Student: The target is a DUF7241 domain-containing protein: MSDADTARRNGWTVGTRLASDEGRGETIIEITAIGEEHVLAKTISHAGRPAPYGESLWTFVCRDWREVPR

The starting design is an antibody Fv: VH: EVQLVQSGAEVKKPGASVKVSCKASGYTFTRYGISWVRQAPGQRLEWMGYIMIILGTTKYNEKFTGRVTITRDTSASTAYMELSSLRSEDTAVYYCARTIPGTGDGKGGLMDYWGQGTLVTVSS VL: DIQMTQSPSSLSASVGDRVTITCRASQDISPFLNWYQQKPGKAPKLLLYYADYLESGVPSRFSGSGSGTDYTLTISSLQPEDFATYFCQQSNSLPKTFGGGTKVEIK

A model of the two together, with the target as the first chain:
Amino acid sequence: MSDADTARRNGWTVGTRLASDEGRGETIIEITAIGEEHVLAKTISHAGRPAPYGESLWTFVCRDWREVPR
Amino acid sequence: EVQLVQSGAEVKKPGASVKVSCKASGYTFTRYGISWVRQAPGQRLEWMGYIMIILGTTKYNEKFTGRVTITRDTSASTAYMELSSLRSEDTAVYYCARTIPGTGDGKGGLMDYWGQGTLVTVSS
Amino acid sequence: DIQMTQSPSSLSASVGDRVTITCRASQDISPFLNWYQQKPGKAPKLLLYYADYLESGVPSRFSGSGSGTDYTLTISSLQPEDFATYFCQQSNSLPKTFGGGTKVEIK
């Protein structure tokens, strides 16, 4: 299952914000594009601090991602 | 407690291969990757590659083109690094490190817990 | 490959001194710069990640700063257990690359 398939299965669209914790505090990202196989997202915050790192290809499979409000 | 325990020291001749194991415990193995990093005497650390455990997908430093193979056995919570066609320049301490998976385009990938290291000596 | 240049390569300091170590990348890596401590015969230990996030369990006398190509590790008041080699590592691009290290020695 691709990352884009994961997004579609969960009903995530462009503008959806997702949170996960990789063991060092919560990371919040925002989906900016959903392609055939890949998802682009930008980082919004990490560990409670603004983290406006640009768009990257995100992989969802290793973490539990949940939708969060804007 | 997160632990990465590596196999013991190896002495090899040029042209041989070595396979170093890295047994993980204290965390969910499939939620992380494993990176391999070596340090030759008096030299800086050198990243060799990475495996995402859940998918088995790998990324390699092109410097080692064709000589390094990183694998895992999920049921044994163990990762492996095999380096072939050994040369004297490959004498180093080889480390495995638990890695928070980075983005698909290679950003991030934090190596937070490291194994004790495995000395590989290549001499004729 | 992104080249990482550390300065100084070694320094001598006394307990209580403020120590500053710099790291320069050959291109913008912001914020993907990590710092490690390594003692002889031991594996590296993560100190700071993504320029200025302090790893859990690392004393607050350690801090990081910088962006773009220039980064700094600061030890505000050097302690006996801080004599070690310190090195930076970029996680912006593959292959991941490390600085040459800075050895902090007893004066």
């Amino acid at each position: 299952m691709s990352d884009a398939d994961t997004a579609r299965r969960n009903g995530w669209t462009v503008g959806t914000r997702l949170a996960s914790d990789e063991g060092r505090g919560e990371t919040i990202i925002e989906i900016t594009a959903i392609g055939e196989e890949h998802v682009l997202a930008k980082t919004i915050s990490h560990a409670g601090r603004p983290a406006p790192y640009g768009e990257s290809l995100w992989t969802f499979v290793c973490r539990d991602w949940r939708e969060v409000p804007r | 407690e997160v632990q990465l325990v590596q196999s013991g020291a190896e002495v090899k001749k040029p042209g041989a291969s070595v396979k170093v194991s890295c047994k993980a415990s204290g965390y969910t193995f499939t939620r992380y990757g494993i990176s391999w990093v070596r340090q030759a005497p008096g030299q800086r650390l050198e990243w060799m590659g990475y495996i995402m455990i859940i998918l088995g997908t790998t990324k390699y430093n092109e410097k080692f083109t064709g000589r390094v193979t990183i694998t895992r056995d999920t049921s044994a919570s163990t990762a492996y690094m095999e380096l072939s066609s050994l040369r004297s320049e490959d004498t180093a301490v080889y480390y495995c490190a638990r890695t928070i998976p980075g983005t698909g385009d290679g950003k991030g990938g934090l190596m937070d817990y490291w194994g004790q290291g495995t000395l590989v000596t290549v001499s004729s | 490959d992104i080249q990482m240049t550390q300065s100084p390569s070694s320094l001598s300091a006394s307990v209580g001194d403020r120590v500053t170590i710099t790291c320069r990348a050959s291109q913008d890596i912001s914020p993907f710069l990590n710092w490690y401590q390594q003692k002889p015969g031991k594996a590296p230990k993560l100190l700071l990640y993504y320029a200025d996030y302090l790893e859990s369990g690392v004393p607050s006398r350690f801090s990081g700063s910088g962006s773009g190509t220039d980064y700094t590790l600061t030890i505000s008041s050097l302690q006996p257990e801080d004599f070690a080699t310190y090195f930076c590592q970029q996680s912006n691009s593959l292959p991941k690359t490390f600085g040459g290290g800075t050895k902090v020695e007893i004066k």

How does it sit?

Tutor: Heavy CDR-H3 runs along target Ser56 to Trp58, CDR-H2 covers target Val61 and Cys62, and light CDR-L2 meets target His46 and Arg49. Both chains surround target Arg24. All structures and outcomes here are computed predictions, unconfirmed by experiment. Numbering is sequential along each chain, and residues not marked heavy or light are the target's.

Student: The first round changes heavy proline 101 to valine and heavy lysine 107 to arginine. The proline rests on Cys62, and the lysine grazes Ser56.

Tutor: The pair scores above the start and becomes the parent, the base for further changes. Valine contacts Thr59 and Cys62, its backbone hydrogen-bonds to Arg63, and heavy Gly102 pairs backbones with Thr59. Removing proline may free the loop to settle, though neither change is isolated.

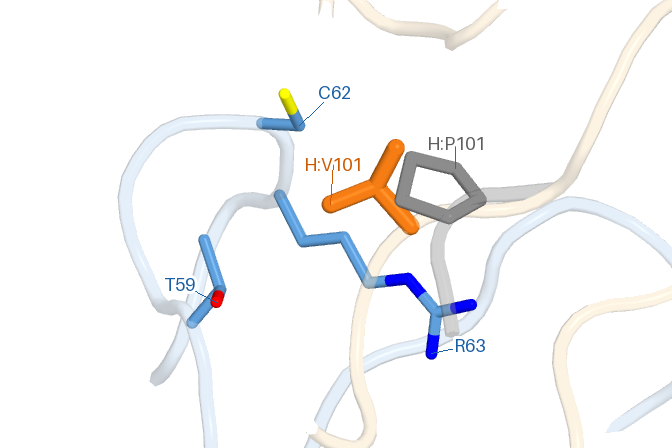
Heavy proline 101 to valine near Thr59, Cys62 and Arg63, with the old side chain gray, the new orange and target residues blue. Only one of the repeated predictions is pictured each time, with dashes for its possible hydrogen bonds; the text counts only contacts that most of the models share.

Student: What about heavy isoleucine 54 to leucine with light phenylalanine 32 to tryptophan? The originals touch Val61 and Tyr53, respectively.

Tutor: Predicted binding is unchanged, so the parent stays. Leucine adds Cys62 while tryptophan loses Tyr53; the effects may cancel, or both be small.

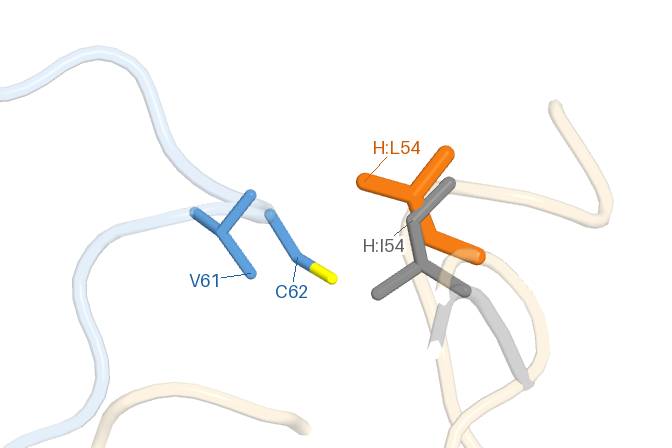
Heavy isoleucine 54 to leucine, beside Val61 and Cys62.

Student: And heavy valine 101 to alanine with heavy glycine 104 to alanine? Valine meets Thr59, Cys62 and Arg63; glycine pairs backbones with Leu57.

Tutor: That scores below the parent. Heavy Ala104 gains packing against Leu57, but heavy Ala101 hardly reaches the target, which probably outweighs the gain.

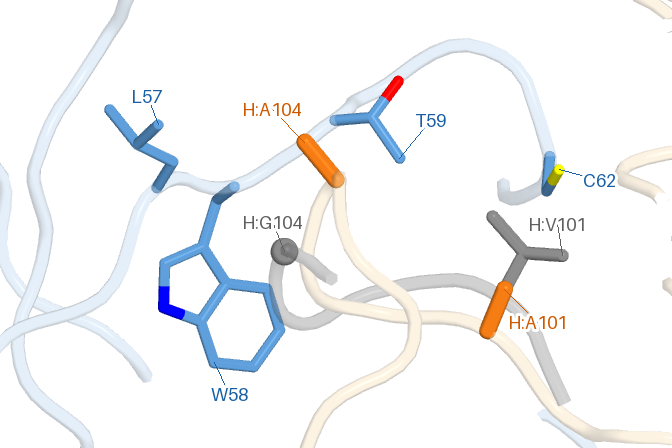
Heavy valine 101 and glycine 104, each to alanine, near Leu57, Thr59 and Cys62.

Student: Next come heavy leucine 110 to asparagine and light phenylalanine 32 to histidine. Leucine brushes Arg24, and phenylalanine lies against Tyr53.

Tutor: Predicted binding is reduced. Asparagine still brushes Arg24, and histidine loses Tyr53. Giving up hydrophobic surface at either site could be responsible.

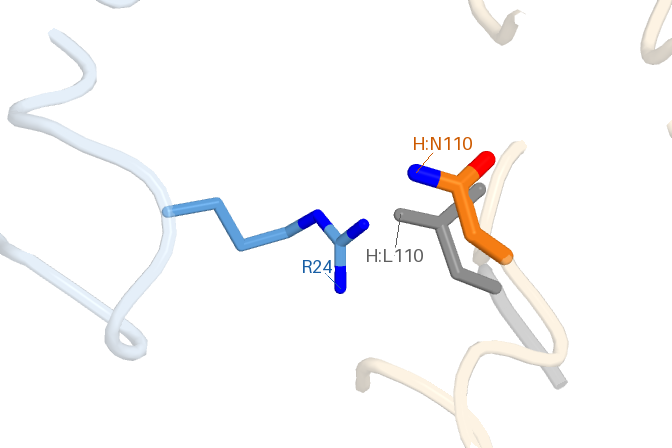
Heavy leucine 110 to asparagine, beside Arg24.

Student: What of light tyrosine 49 to glutamate? This framework ring leans on Arg24.

Tutor: It scores far below the parent. Glutamate makes a salt bridge with Arg24 and a hydrogen bond to His46, but light Tyr53 loses its bond to the His46 backbone. The charge pair apparently cannot replace a broad ring against arginine.

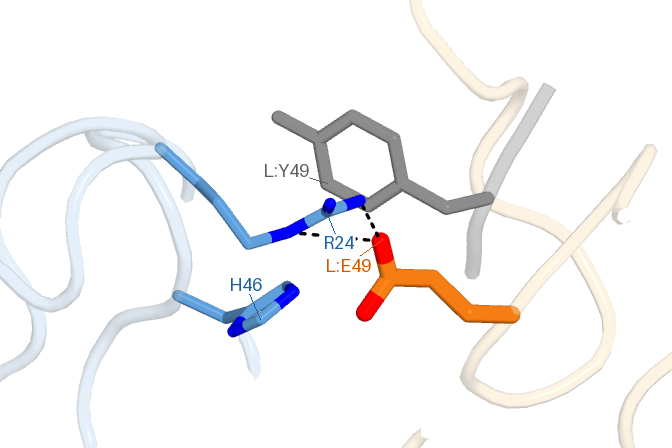
Light tyrosine 49 to glutamate, with Arg24 and His46.

Student: Then heavy isoleucine 100 to threonine and heavy glycine 106 to leucine? Isoleucine skims Arg24 and Arg63; glycine has no stable contact.

Tutor: The pair is predicted to be beneficial and is carried forward. Neither new residue makes a firm contact, but heavy Thr103 and heavy Arg107 engage Ser56, and heavy Leu110 settles against Arg24. The benefit may come indirectly, through loop shape.

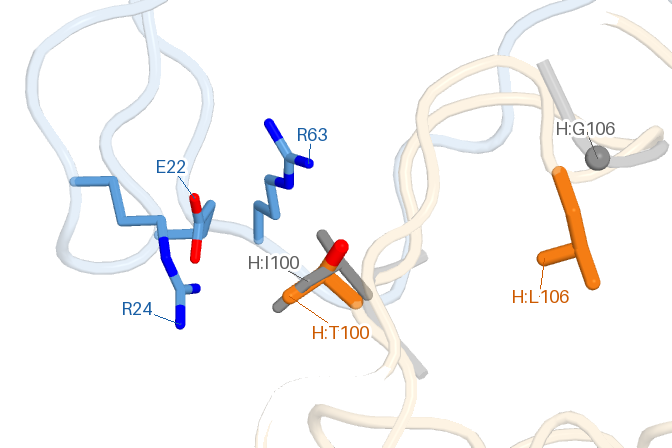
Heavy isoleucine 100 to threonine and glycine 106 to leucine, with Glu22, Arg24 and Arg63.

Student: How about light tyrosine 53 to leucine? The tyrosine lies against His46 and Arg49 and hydrogen-bonds to the His46 backbone.

Tutor: Predicted binding is sharply reduced. Leucine keeps only Arg49, suggesting that the ring and hydroxyl are needed to hold His46.

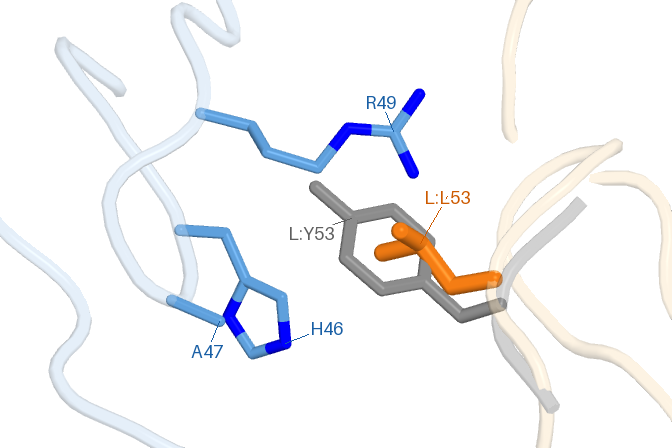
Light tyrosine 53 to leucine, near His46, Ala47 and Arg49.

Student: And heavy glycine 104 to isoleucine, where the backbone bonds to Leu57?

Tutor: Predicted binding is improved, making this the parent. Isoleucine keeps the backbone bond and adds packing against Leu57, a hydrophobic match that likely explains the gain.

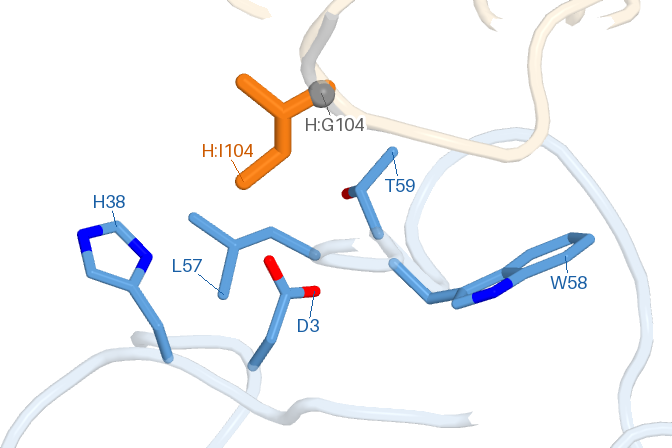
Heavy glycine 104 to isoleucine, near Leu57, Trp58 and Thr59.

Student: What about heavy threonine 100 to aspartate with light tyrosine 49 to glutamine? Threonine grazes Glu22, Arg24 and Arg63; tyrosine covers Arg24.

Tutor: Together they score far below the parent. Aspartate bridges to Arg63 but sits near the similarly charged Glu22, while glutamine scarcely reaches Arg24. Repulsion and the missing ring may both contribute.

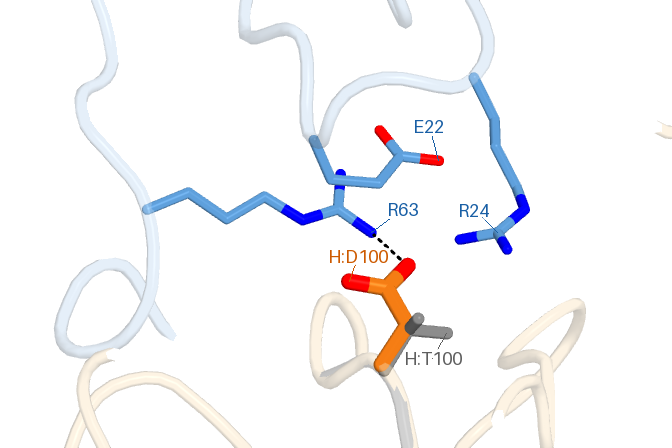
Heavy threonine 100 to aspartate, among Glu22, Arg24 and Arg63.

Student: And heavy threonine 103 to glycine? The threonine sits against Ser56 and Trp58.

Tutor: This is predicted to be deleterious. Glycine only skims Leu57 and Trp58, and heavy Arg107 loses its bond to Ser56. Threonine probably both fills space and steadies the loop.

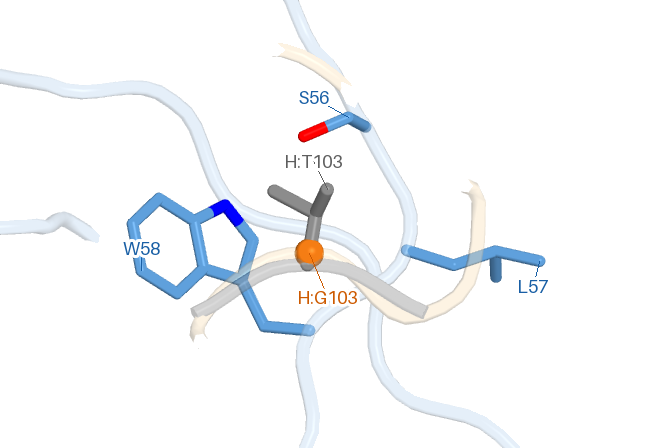
Heavy threonine 103 to glycine, beside Ser56, Leu57 and Trp58.

Student: Next are light tyrosine 49 to glutamine and light glutamate 55 to lysine. Both originals meet Arg24, the glutamate through a salt bridge.

Tutor: Predicted binding is greatly reduced. Glutamine touches and hydrogen-bonds to Arg24, but the salt bridge goes, as does the bond from light Tyr53 to His46. Losing the ring and reversing the charge near an arginine are both plausible costs.

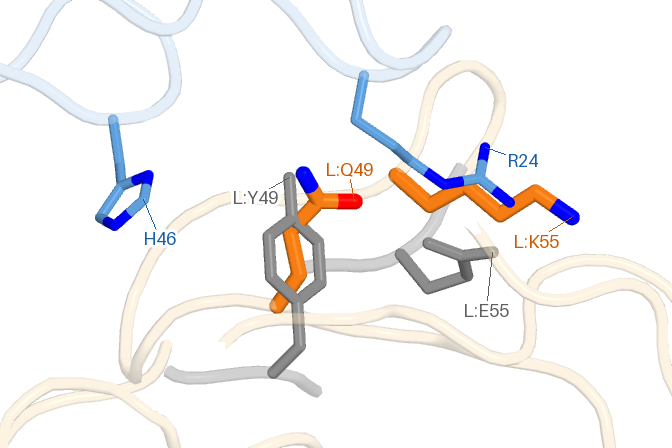
Light tyrosine 49 to glutamine and glutamate 55 to lysine, with Arg24 and His46.

Student: What of heavy tyrosine 32 to histidine with light phenylalanine 32 to tyrosine? The heavy residue brushes Glu22; the light one rests on Tyr53.

Tutor: The pair is predicted to be neutral and is not kept. Histidine grazes Cys62, and the new tyrosine grazes Thr43 and Tyr53. Both positions seem peripheral.

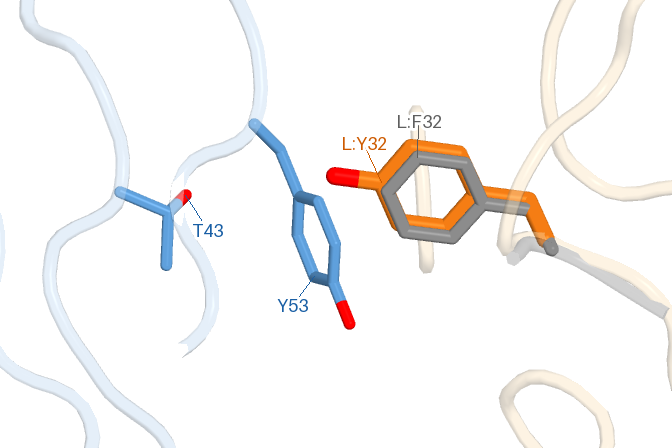
Light phenylalanine 32 to tyrosine, near Thr43 and Tyr53.

Student: And heavy arginine 31 to phenylalanine with heavy isoleucine 104 to phenylalanine? Arginine forms a salt bridge with Asp64, and isoleucine holds Leu57.

Tutor: They score below the parent. Heavy Phe104 keeps Leu57 and adds Trp58 and Thr59, but the Asp64 bridge disappears. That loss may dominate, though the bulkier ring could also fit less well.

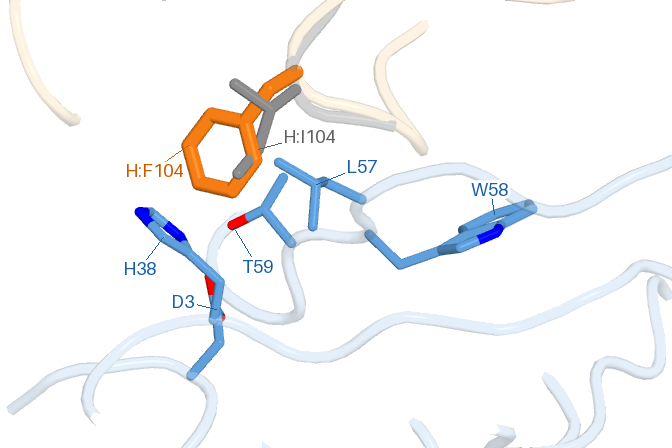
Heavy isoleucine 104 to phenylalanine, near Leu57, Trp58 and Thr59.

Student: How about heavy threonine 100 to isoleucine with heavy valine 101 to tyrosine? Threonine skims Glu22, Arg24 and Arg63; valine touches Cys62 and bonds to Arg63.

Tutor: The combination is predicted to be deleterious. Isoleucine meets Glu22 and tyrosine covers Thr59 and Cys62, but the Arg63 bond is lost and heavy Met52 leaves Cys62. The large ring may displace its neighbors.

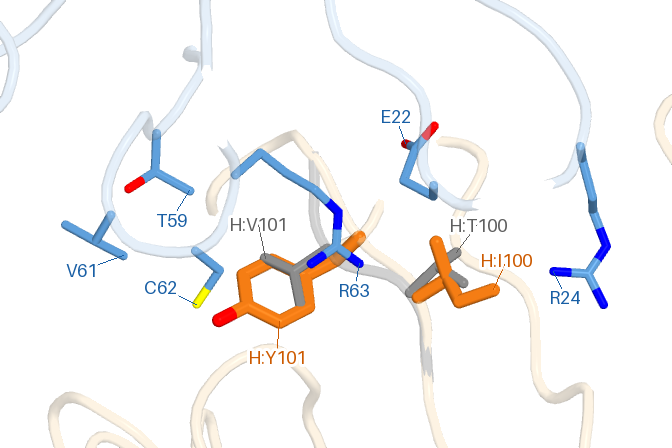
Heavy threonine 100 to isoleucine and valine 101 to tyrosine, near Glu22, Thr59, Cys62 and Arg63.

Student: What about light glutamate 55 to aspartate, at the salt bridge with Arg24?

Tutor: It scores level with the parent, which stays. Aspartate keeps the bridge, so charge seems to matter more than length.

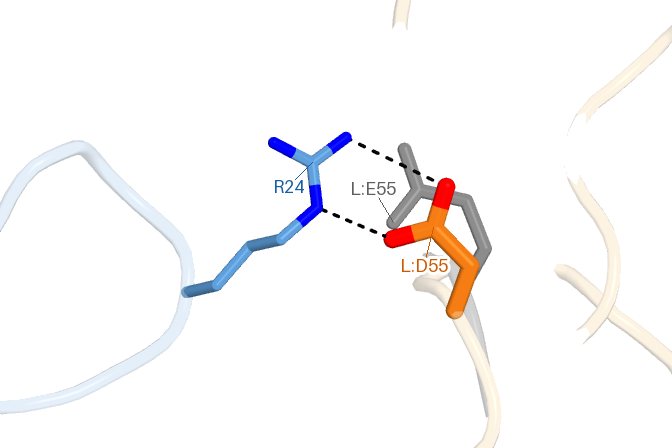
Light glutamate 55 to aspartate, beside Arg24.

Student: And light phenylalanine 32 to tyrosine alone, where the ring meets Tyr53?

Tutor: Predicted binding is unchanged, and phenylalanine remains. Tyrosine only brushes Thr43 and Tyr53, suggesting that close packing here contributes little.

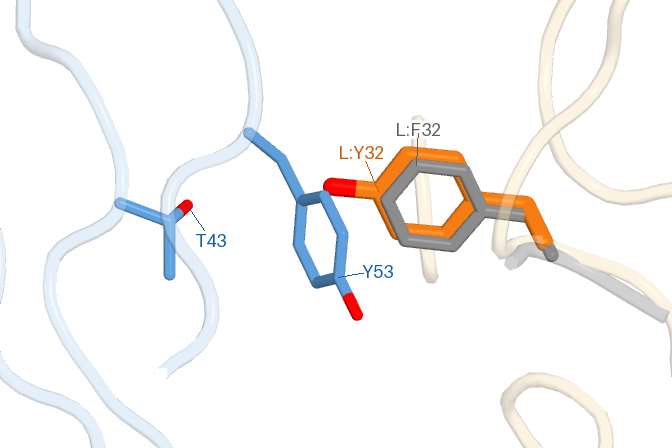
Light phenylalanine 32 to tyrosine, with Thr43 and Tyr53.

Student: Which design is best overall?

Tutor: The one from round eight, carrying heavy Thr100, Val101, Ile104, Leu106 and Arg107, all in CDR-H3. It scores far above the start, with a confidently predicted interface: VH: EVQLVQSGAEVKKPGASVKVSCKASGYTFTRYGISWVRQAPGQRLEWMGYIMIILGTTKYNEKFTGRVTITRDTSASTAYMELSSLRSEDTAVYYCARTTVGTIDLRGGLMDYWGQGTLVTVSS VL: DIQMTQSPSSLSASVGDRVTITCRASQDISPFLNWYQQKPGKAPKLLLYYADYLESGVPSRFSGSGSGTDYTLTISSLQPEDFATYFCQQSNSLPKTFGGGTKVEIK

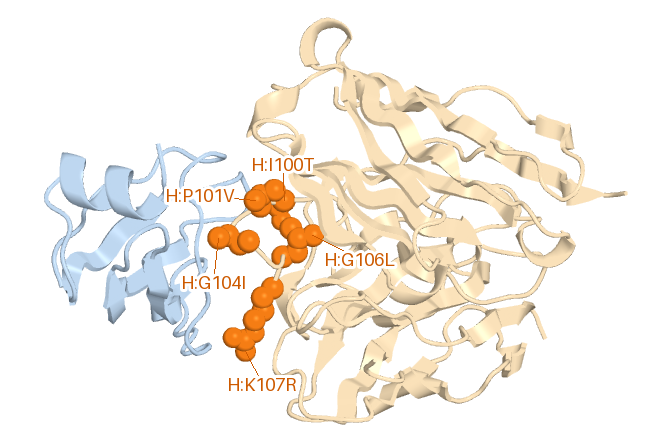
The final complex, with the target pale blue, the binder pale orange and changed side chains as orange spheres.

Student: So what does this target want from a binder?

Tutor: The predictions favor a CDR-H3 that pairs backbones with Leu57 and Thr59, with medium, branched side chains: valine at heavy 101, threonine at heavy 103 and isoleucine at heavy 104. They strongly favor tyrosines at light 49 and light 53, against Arg24 and His46. On evidence from paired changes, they also favor threonine at heavy 100 with leucine at heavy 106, either acid at light 55 facing Arg24, and arginine at heavy 31 facing Asp64. Light 32 appears to tolerate other large aromatics.

They disfavor replacing either of those light tyrosines or removing the side chain at heavy 103. Less certainly, they disfavor alanine or tyrosine at heavy 101, an acid at heavy 100 beside Glu22, and a positive charge at light 55.